The binder covers a surface of the target, a CMP/dCMP-type deaminase domain-containing protein, made up of an extended stretch near the N-terminus and an adjoining patch of strand, loop and helix from near the C-terminus. All structures and binding outcomes described here come from computational prediction, not from measurement.

The target sequence is: MAAPSPFLFEKRKGQGKERQGVQIPVGPLMRHLSGDEEEKARGYFAKAAEAASKSACERAKCGSVIVKEDRVIGSGCNGPPQNLEEQRRCSNSKDAYHKKVTDKTCCVHAEQRAIMAALRENPGKIAGSTLYFVRLNNDGTQAPAGRPYCTICSKMALDAGIAEFVLWHEKGMAAYETGEYNALSFQYGE

The starting design, a 66-residue minibinder, is: QTRTVGELTDADLARYLDSLKAYIEYGYAEETRPPIRAAGLTEDDLKNYDNNDPASRQRMIDKLRQ

The two are predicted to dock like this:
């Protein structure tokens, strides 16, 4: 079973803490990166941004790197499959399709490409690894990350055994255990 | 899954408090309201929480254990 969202307290709403004790979720919780972890993550975000700069996507340039034992084992950027222009989907209007049709308005995601690269180039190393993701602003600088949103990328990462996703939000860097990332991605837009 | 506050160490509670503050700062403030209320805390408690100050951390842990 995927781990539940840390925000689900459905059966204890309204109870006083003096009578039953305060309930604390046990499970993956997002953590803020600081110190040495933050310094290392800054370097990996720079490498993800370098990958993103090569993106052919017309909507947003995104990049990812996957790291195991302080080494990048795979990287990628989003874009049409094989950079084939006839396979471009990122210019399609999302309004032209039912919202549950998710594969007709997107190119291949940076995370998907990074996962495929890691499996191809470093077979056996992806389990326990950490995925970094960045989107670029139009001027090429790193954009603050939004919330976890891609359910397909998170399912692939779970299946591949990736341990954590790291995002650089406006207020700081967050590491999400992959199960929590998956749960949060299903809550996106609700 | 949940556990009562009495089942957790001070370190576990500090980690939870750090996570709540981080969730608020990273744009999940609305989603944190139910767990903050259930914990007997306020958003101002977490806004004023200084995770680099052991005294601030201990005061918040003490609130959780009330």
């Amino acid at each position: 079973m995927a781990a539940p969202s840390p925000f689900l307290f459905e059966k204890r709403k309204g109870q006083g803490k003096e009578r039953q004790g305060v309930q604390i979720p046990v499970g993956p919780l997002m953590r803020h990166l600081s110190g040495d972890e933050e310094e290392k993550a800054r370097g990996y975000f720079a490498k993800a941004a370098e990958a993103a700069s090569k993106s052919a996507c017309e909507r947003a340039k995104c990049g990812s790197v996957i790291v195991k034992e302080d080494r990048v084992i795979g990287s990628g950027c989003n874009g049409p499959p094989q950079n084939l222009e006839e396979q471009r989907r990122c210019s399609n209007s999302k309004d032209a399709y039912h919202k549950k049709v998710t594969d007709k308005t997107c190119c291949v995601h940076a995370e998907q490409r990074a996962i495929m690269a890691a499996l191809r180039e470093n077979p056996g190393k992806i389990a326990g690894s950490t995925l970094y993701f960045v989107r670029l602003n139009n001027d090429g600088t790193q954009a603050p990350a939004g919330r976890p949103y891609c359910t397909i990328c998170s399912k692939m990462a779970l299946d591949a055994g990736i341990a954590e996703f790291v995002l650089w939000h406006e207020k700081g860097m967050a590491a999400y255990e992959t199960g929590e990332y998956n749960a949060l991605s299903f809550q996106y837009g609700e | 899954q949940t556990r009562t506050v009495g089942e957790l160490t001070d370190a576990d509670l500090a980690r939870y408090l750090d996570s709540l503050k981080a969730y608020i700062e990273y744009g999940y403030a609305e989603e944190t309201r139910p767990p903050i209320r259930a914990a007997g805390l306020t958003e101002d408690d977490l806004k004023n929480y200084d995770n680099n100050d052991p005294a601030s951390r201990q005061r918040m842990i003490d609130k959780l254990r009330q």

Each step mutates the parent sequence, meaning the best binder so far, and is compared with it.

What does Tyr23Arg do in the binder's first helix? It is predicted to strengthen binding greatly and is carried forward. The starting design has no reliable placement on the target, whereas Arg23 lies against target Met30 and forms a salt bridge with target Glu180. Arginine's long stem and positive tip probably suit this pairing of a nonpolar and an acidic neighbor.

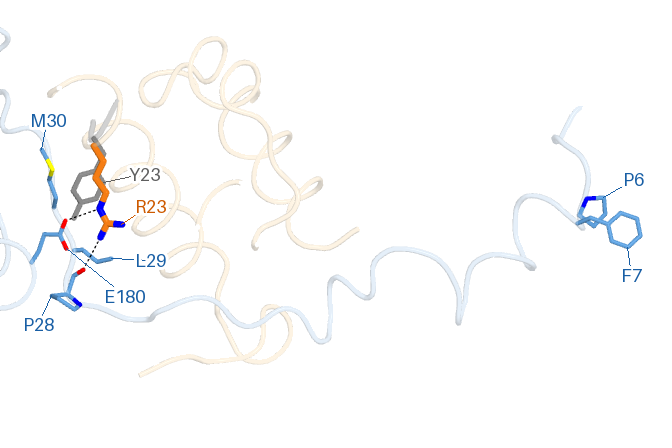
Tyr23Arg is shown with the old side chain gray, the new one orange and target residues, including Met30 and Glu180, blue. In every panel, a dashed line is a polar contact in that particular model; the text follows the consensus of the predictions, so the two can differ.

How does Tyr26Arg fare, one turn along the helix? The calculation strongly disfavors it. Tyr26 rests against target Met30, His169 and Lys171 through Ala174, and hydrogen-bonds to the target's His32 and Met173 backbone. With arginine, the binder cannot be placed reliably, suggesting that this patch accommodates a charged side chain poorly.

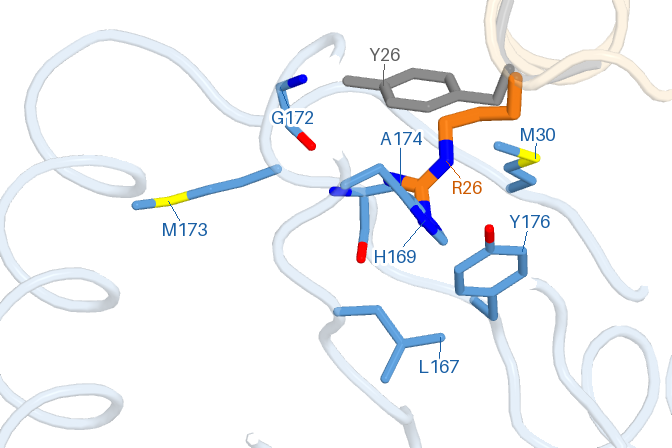
Tyr26Arg is overlaid on the parent's pose, near target Met30, His169 and Ala174.

What comes of Tyr26Leu + Ala39Leu? Predicted affinity increases, and both mutations join the parent sequence. Leu26 gives up tyrosine's hydrogen bonds but fits against target His32, Gly172 and Ala174. In the second helix, Leu39 keeps a backbone hydrogen bond to target Arg19 and adds nonpolar contact with target Val22. Binder Glu25 also gains a hydrogen bond to target His32. Either leucine could be responsible.

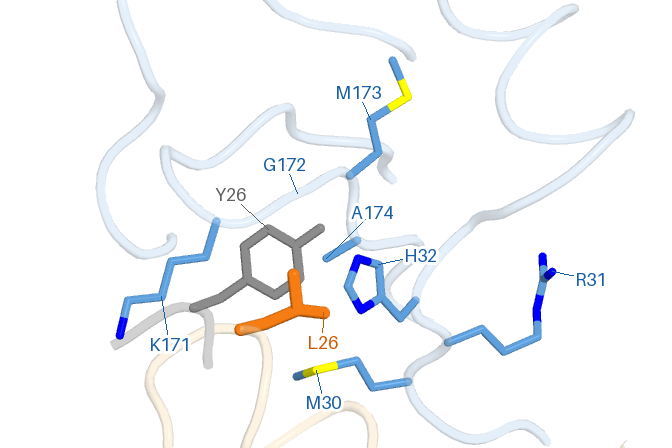
Tyr26Leu is shown with target His32, Gly172 and Ala174.

What happens with Arg23Tyr + Glu31Gly? The modelled interface deteriorates sharply. Tyr23 still touches target Met30, but its link to target Glu180 becomes a hydrogen bond instead of a salt bridge. Gly31, in the second helix, loses glutamate's salt bridge to target Arg147. The missing charge pairs and glycine's flexibility may all contribute.

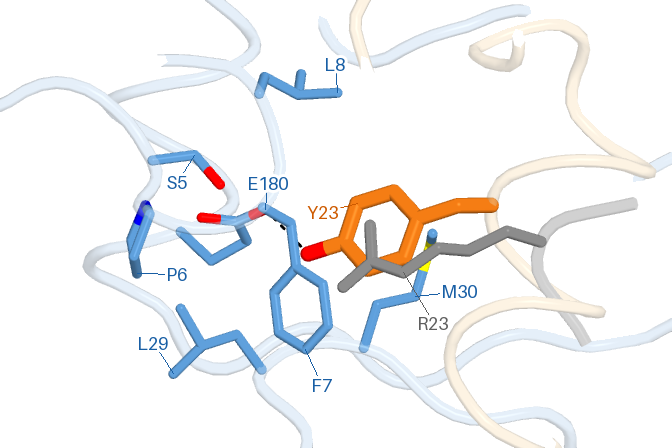
Arg23Tyr is shown with target Phe7, Met30 and Glu180.

How does Leu26Ser + Pro35Leu compare? It is far inferior by the score, and no dependable binding position emerges. Small, polar serine probably cannot replace leucine against target His32, Gly172 and Ala174. However, replacing Pro35, which touches target Leu8 from the second helix, may also matter.

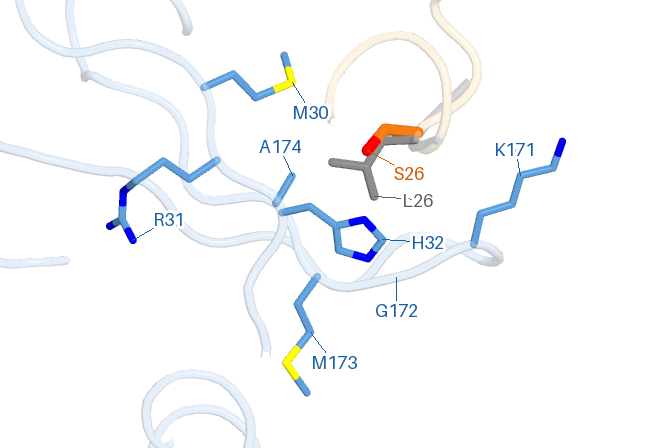
Leu26Ser is overlaid on the parent's pose, near target His32, Gly172 and Ala174.

What is the effect of Glu25Ala + Glu31Asp? Predicted affinity decreases greatly. Ala25 cannot make glutamate's hydrogen bond to target His32. The shorter Asp31 keeps the salt bridge to target Arg147 but no longer reaches target Phe7. Between them, binder Gly27 and Tyr28 lose hydrogen bonds to target Arg147 and Tyr176, respectively, which suggests that the whole turn shifts.

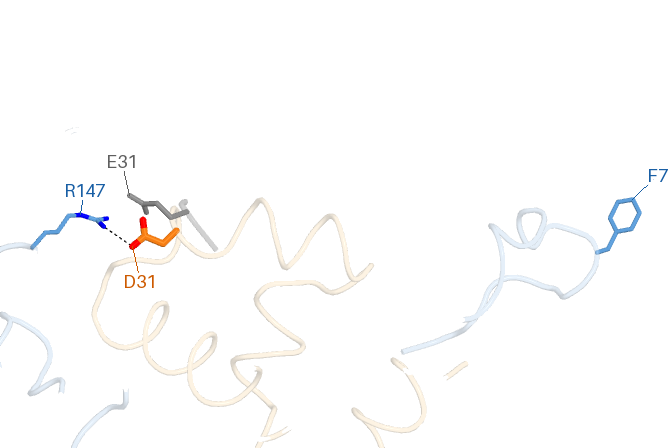
Glu31Asp is shown with target Phe7 and Arg147.

What about Leu39Phe + Leu64Phe? This pair is predicted to weaken binding substantially. Phe39 retains leucine's contacts and also leans on target Arg19. In the fourth helix, Leu64 lies against that arginine and makes a backbone hydrogen bond to target Gln20, while Phe64 merely grazes the arginine. The rings may be too bulky to share this site.

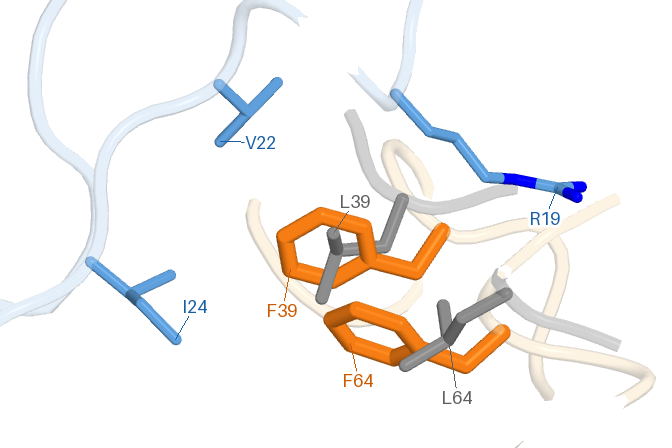
Leu39Phe + Leu64Phe is shown with target Arg19, Val22 and Ile24.

How does the design respond to Thr2Phe + Ser19Thr? The modelled interface deteriorates greatly. In the binder's strand, Phe2 touches target Gln23, Ile24 and Pro25 but lacks threonine's hydrogen bond to that glutamine. In the first helix, Thr19 stays against target Leu29 but loses serine's hydrogen bond to the target's Met30 backbone. Either lost bond could be costly.

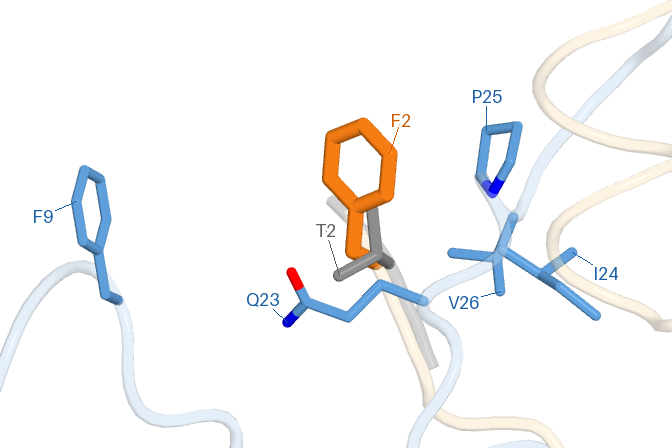
Thr2Phe is shown with target Gln23, Ile24 and Pro25.

What follows from Asp12Glu + Arg37Glu? The calculation heavily disfavors it. Neither original helix residue touches the target steadily, and Glu37 only brushes target Lys11 and Arg12, so direct contacts do not explain the result. The effect may be indirect, since binder Gly27 and Tyr28 again lose their hydrogen bonds to the target.

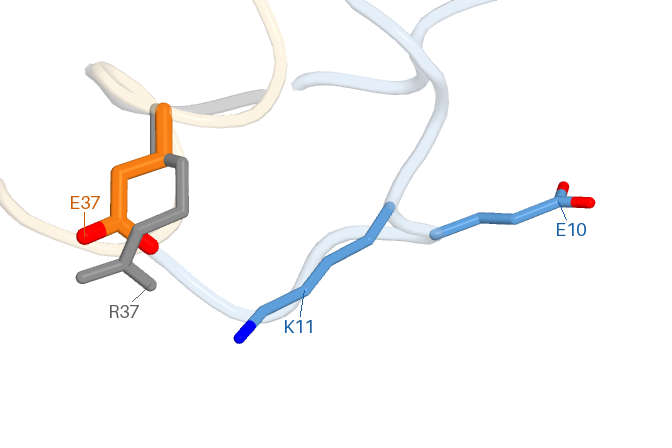
Arg37Glu is shown with target Glu10 and Lys11.

Where does Ala22Tyr + Leu26Phe rank? It is far inferior by the score. Ala22 touches target Arg31 and His32, whereas Tyr22 touches only the histidine. Phe26 reaches more of the target than leucine, including Met30, His169 and Lys171, yet binder Glu25 loses its hold on target His32. The added rings may crowd this end of the first helix.

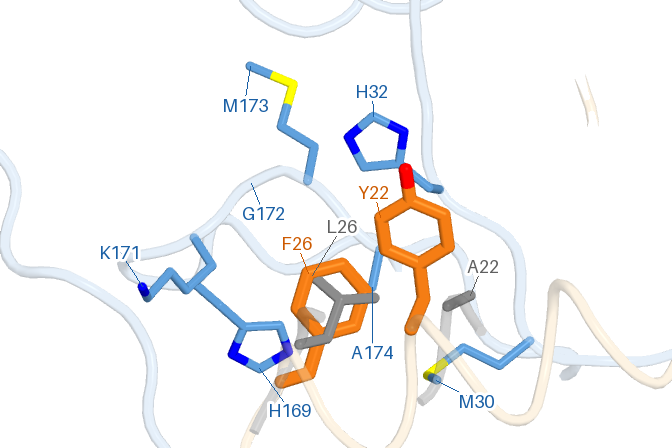
Ala22Tyr + Leu26Phe is shown with target Met30, His32 and His169.

What does Glu31Tyr + Lys63Trp bring? Predicted affinity is about unchanged, and the parent sequence stays. Tyr31 trades the salt bridge with target Arg147 for contact with target Leu184. In the fourth helix, where lysine hardly engages, Trp63 spreads across target Phe9, Glu10, Arg12 and Arg19. Gains and losses may cancel.

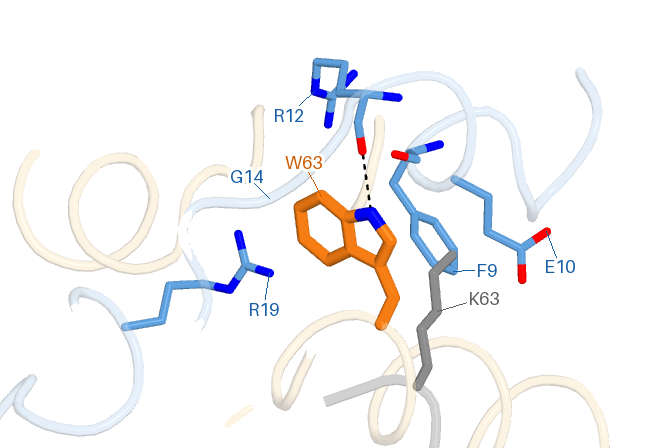
Lys63Trp is shown with target Phe9, Arg12 and Arg19.

How does Gly27Pro fare in the loop between the first two helices? It is predicted to weaken binding greatly, leaving no reliable docked arrangement. Gly27 makes a backbone hydrogen bond to target Arg147, and proline's rigid ring probably prevents the backbone shape this turn needs.

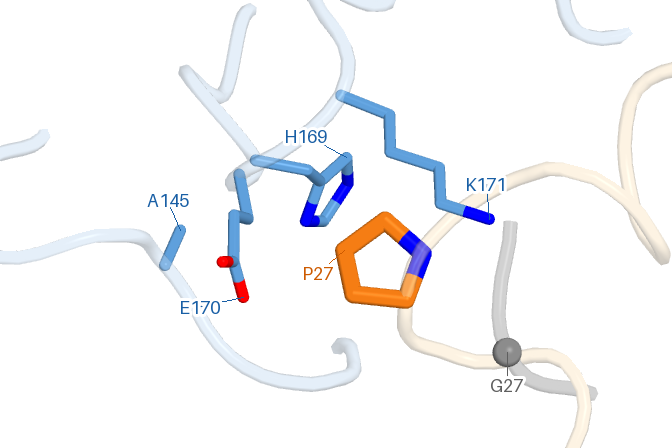
Gly27Pro is overlaid on the parent's pose, near target His169, Glu170 and Lys171.

What results from Glu31Asp + Leu39Ala? Predicted affinity decreases sharply. Asp31 again keeps its salt bridge but leaves target Phe7, while Ala39 scarcely reaches target Val22. Binder Val5 also loses its backbone pairing with target Gln20. Reduced nonpolar contact is a plausible cause, though neither mutation is tested alone.

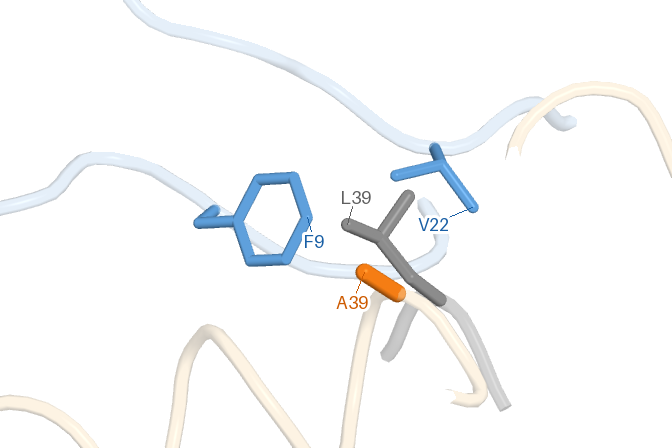
Leu39Ala is shown with target Phe9 and Val22.

How does Leu26Met + Leu39Ile perform? It is strongly disfavored by the calculation, and the binder's placement becomes uncertain. Both replacements remain hydrophobic, so leucine's particular shape may matter against target His32 and Ala174, against target Val22, or at both sites.

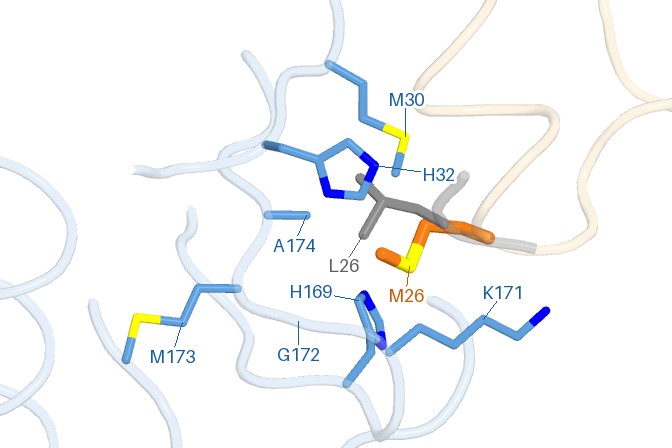
Leu26Met is overlaid on the parent's pose, near target Met30, His32 and Ala174.

What happens with Leu8Ala + Pro35Gln? The modelled interface improves greatly, and this becomes the parent sequence. Ala8, in a loop, gives up most of leucine's contact with target Ile24, and Gln35 loses proline's contact with target Leu8. Elsewhere, binder Asp12 meets target Val26, and binder Leu64 gains a backbone hydrogen bond to target Arg19. The mutated residues' own contacts do not explain the gain; the binder may settle better overall.

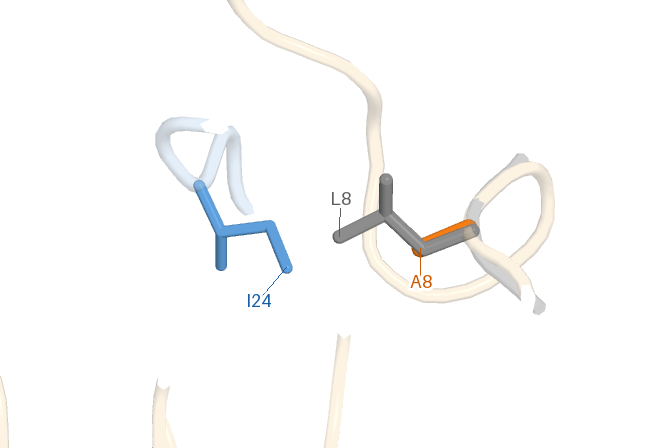
Leu8Ala is shown with target Ile24.

What does Arg65Lys + Gln66Met do at the binder's C-terminus? It is roughly equivalent by the score and is not kept. The original residues only skim the target. Lys65 adds a backbone hydrogen bond to target Gln20 and Met66 touches target Lys11, but binder Arg23 loses contact with target Met30, possibly offsetting them.

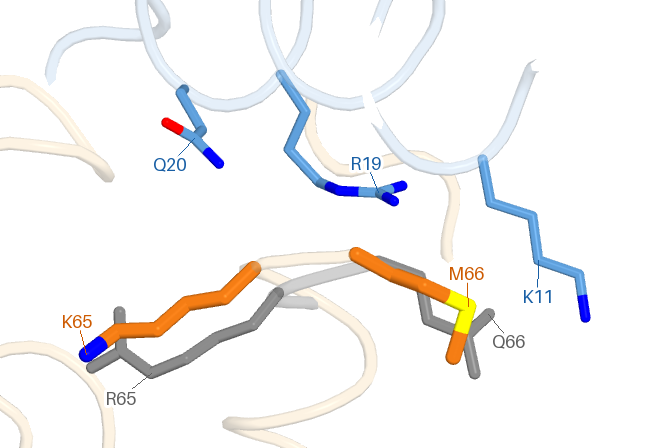
Arg65Lys + Gln66Met is shown with target Lys11, Arg19 and Gln20.

How does Gln1Phe + Tyr28Leu compare? Predicted affinity decreases greatly. Phe1 preserves the backbone pairing with target Val26. At the start of the second helix, Tyr28 nestles among target Met30, Arg147 and Tyr176 and hydrogen-bonds to the last, whereas Leu28 touches target His169 instead. Losing the ring and hydroxyl is the likelier cause, although the pair does not isolate it.

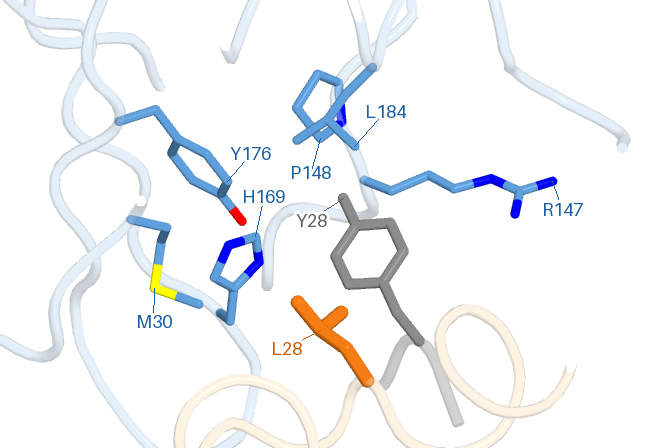
Tyr28Leu is shown with target Met30, Arg147, His169 and Tyr176.

The best design overall carries Leu8Ala + Tyr23Arg + Tyr26Leu + Pro35Gln + Ala39Leu and is far superior to the start by the score. Its sequence is: QTRTVGEATDADLARYLDSLKARIELGYAEETRPQIRALGLTEDDLKNYDNNDPASRQRMIDKLRQ

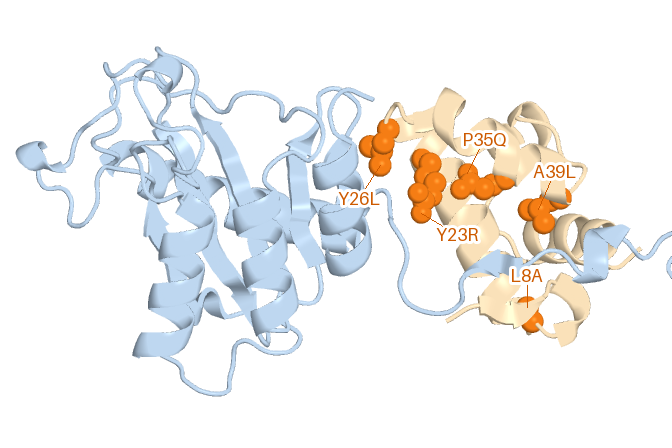
The final complex is shown with the target pale blue, the binder pale orange and side chains that differ from the start as orange spheres.

Against this target, the predictions favor a binder whose first residues pair backbone to backbone along target Gln20 to Val26. The clearest side-chain preferences are arginine at binder position 23, spanning target Met30 and Glu180, and glycine over proline at binder position 27.

Paired mutations give more tentative support to the binder's Leu26 and Leu39, as medium-sized nonpolar partners for target Ala174 and Val22, and to its Tyr28, as an aromatic hydrogen-bonding partner for target Tyr176. They also favor keeping the binder's small hydroxyl-bearing Thr2 and Ser19, its compact Ala22, its Leu64 beside target Arg19, and its Glu25 and Glu31 facing target His32 and Arg147, although Glu31Tyr is tolerated alongside Lys63Trp. Binder Ala8 and Gln35 are favored together despite making little contact.

The predictions argue against arginine at binder position 26, against added rings around target His32 or at binder positions 39 and 64 together, and against changes that pull binder Gly27 and Tyr28 away from their hydrogen-bonding partners.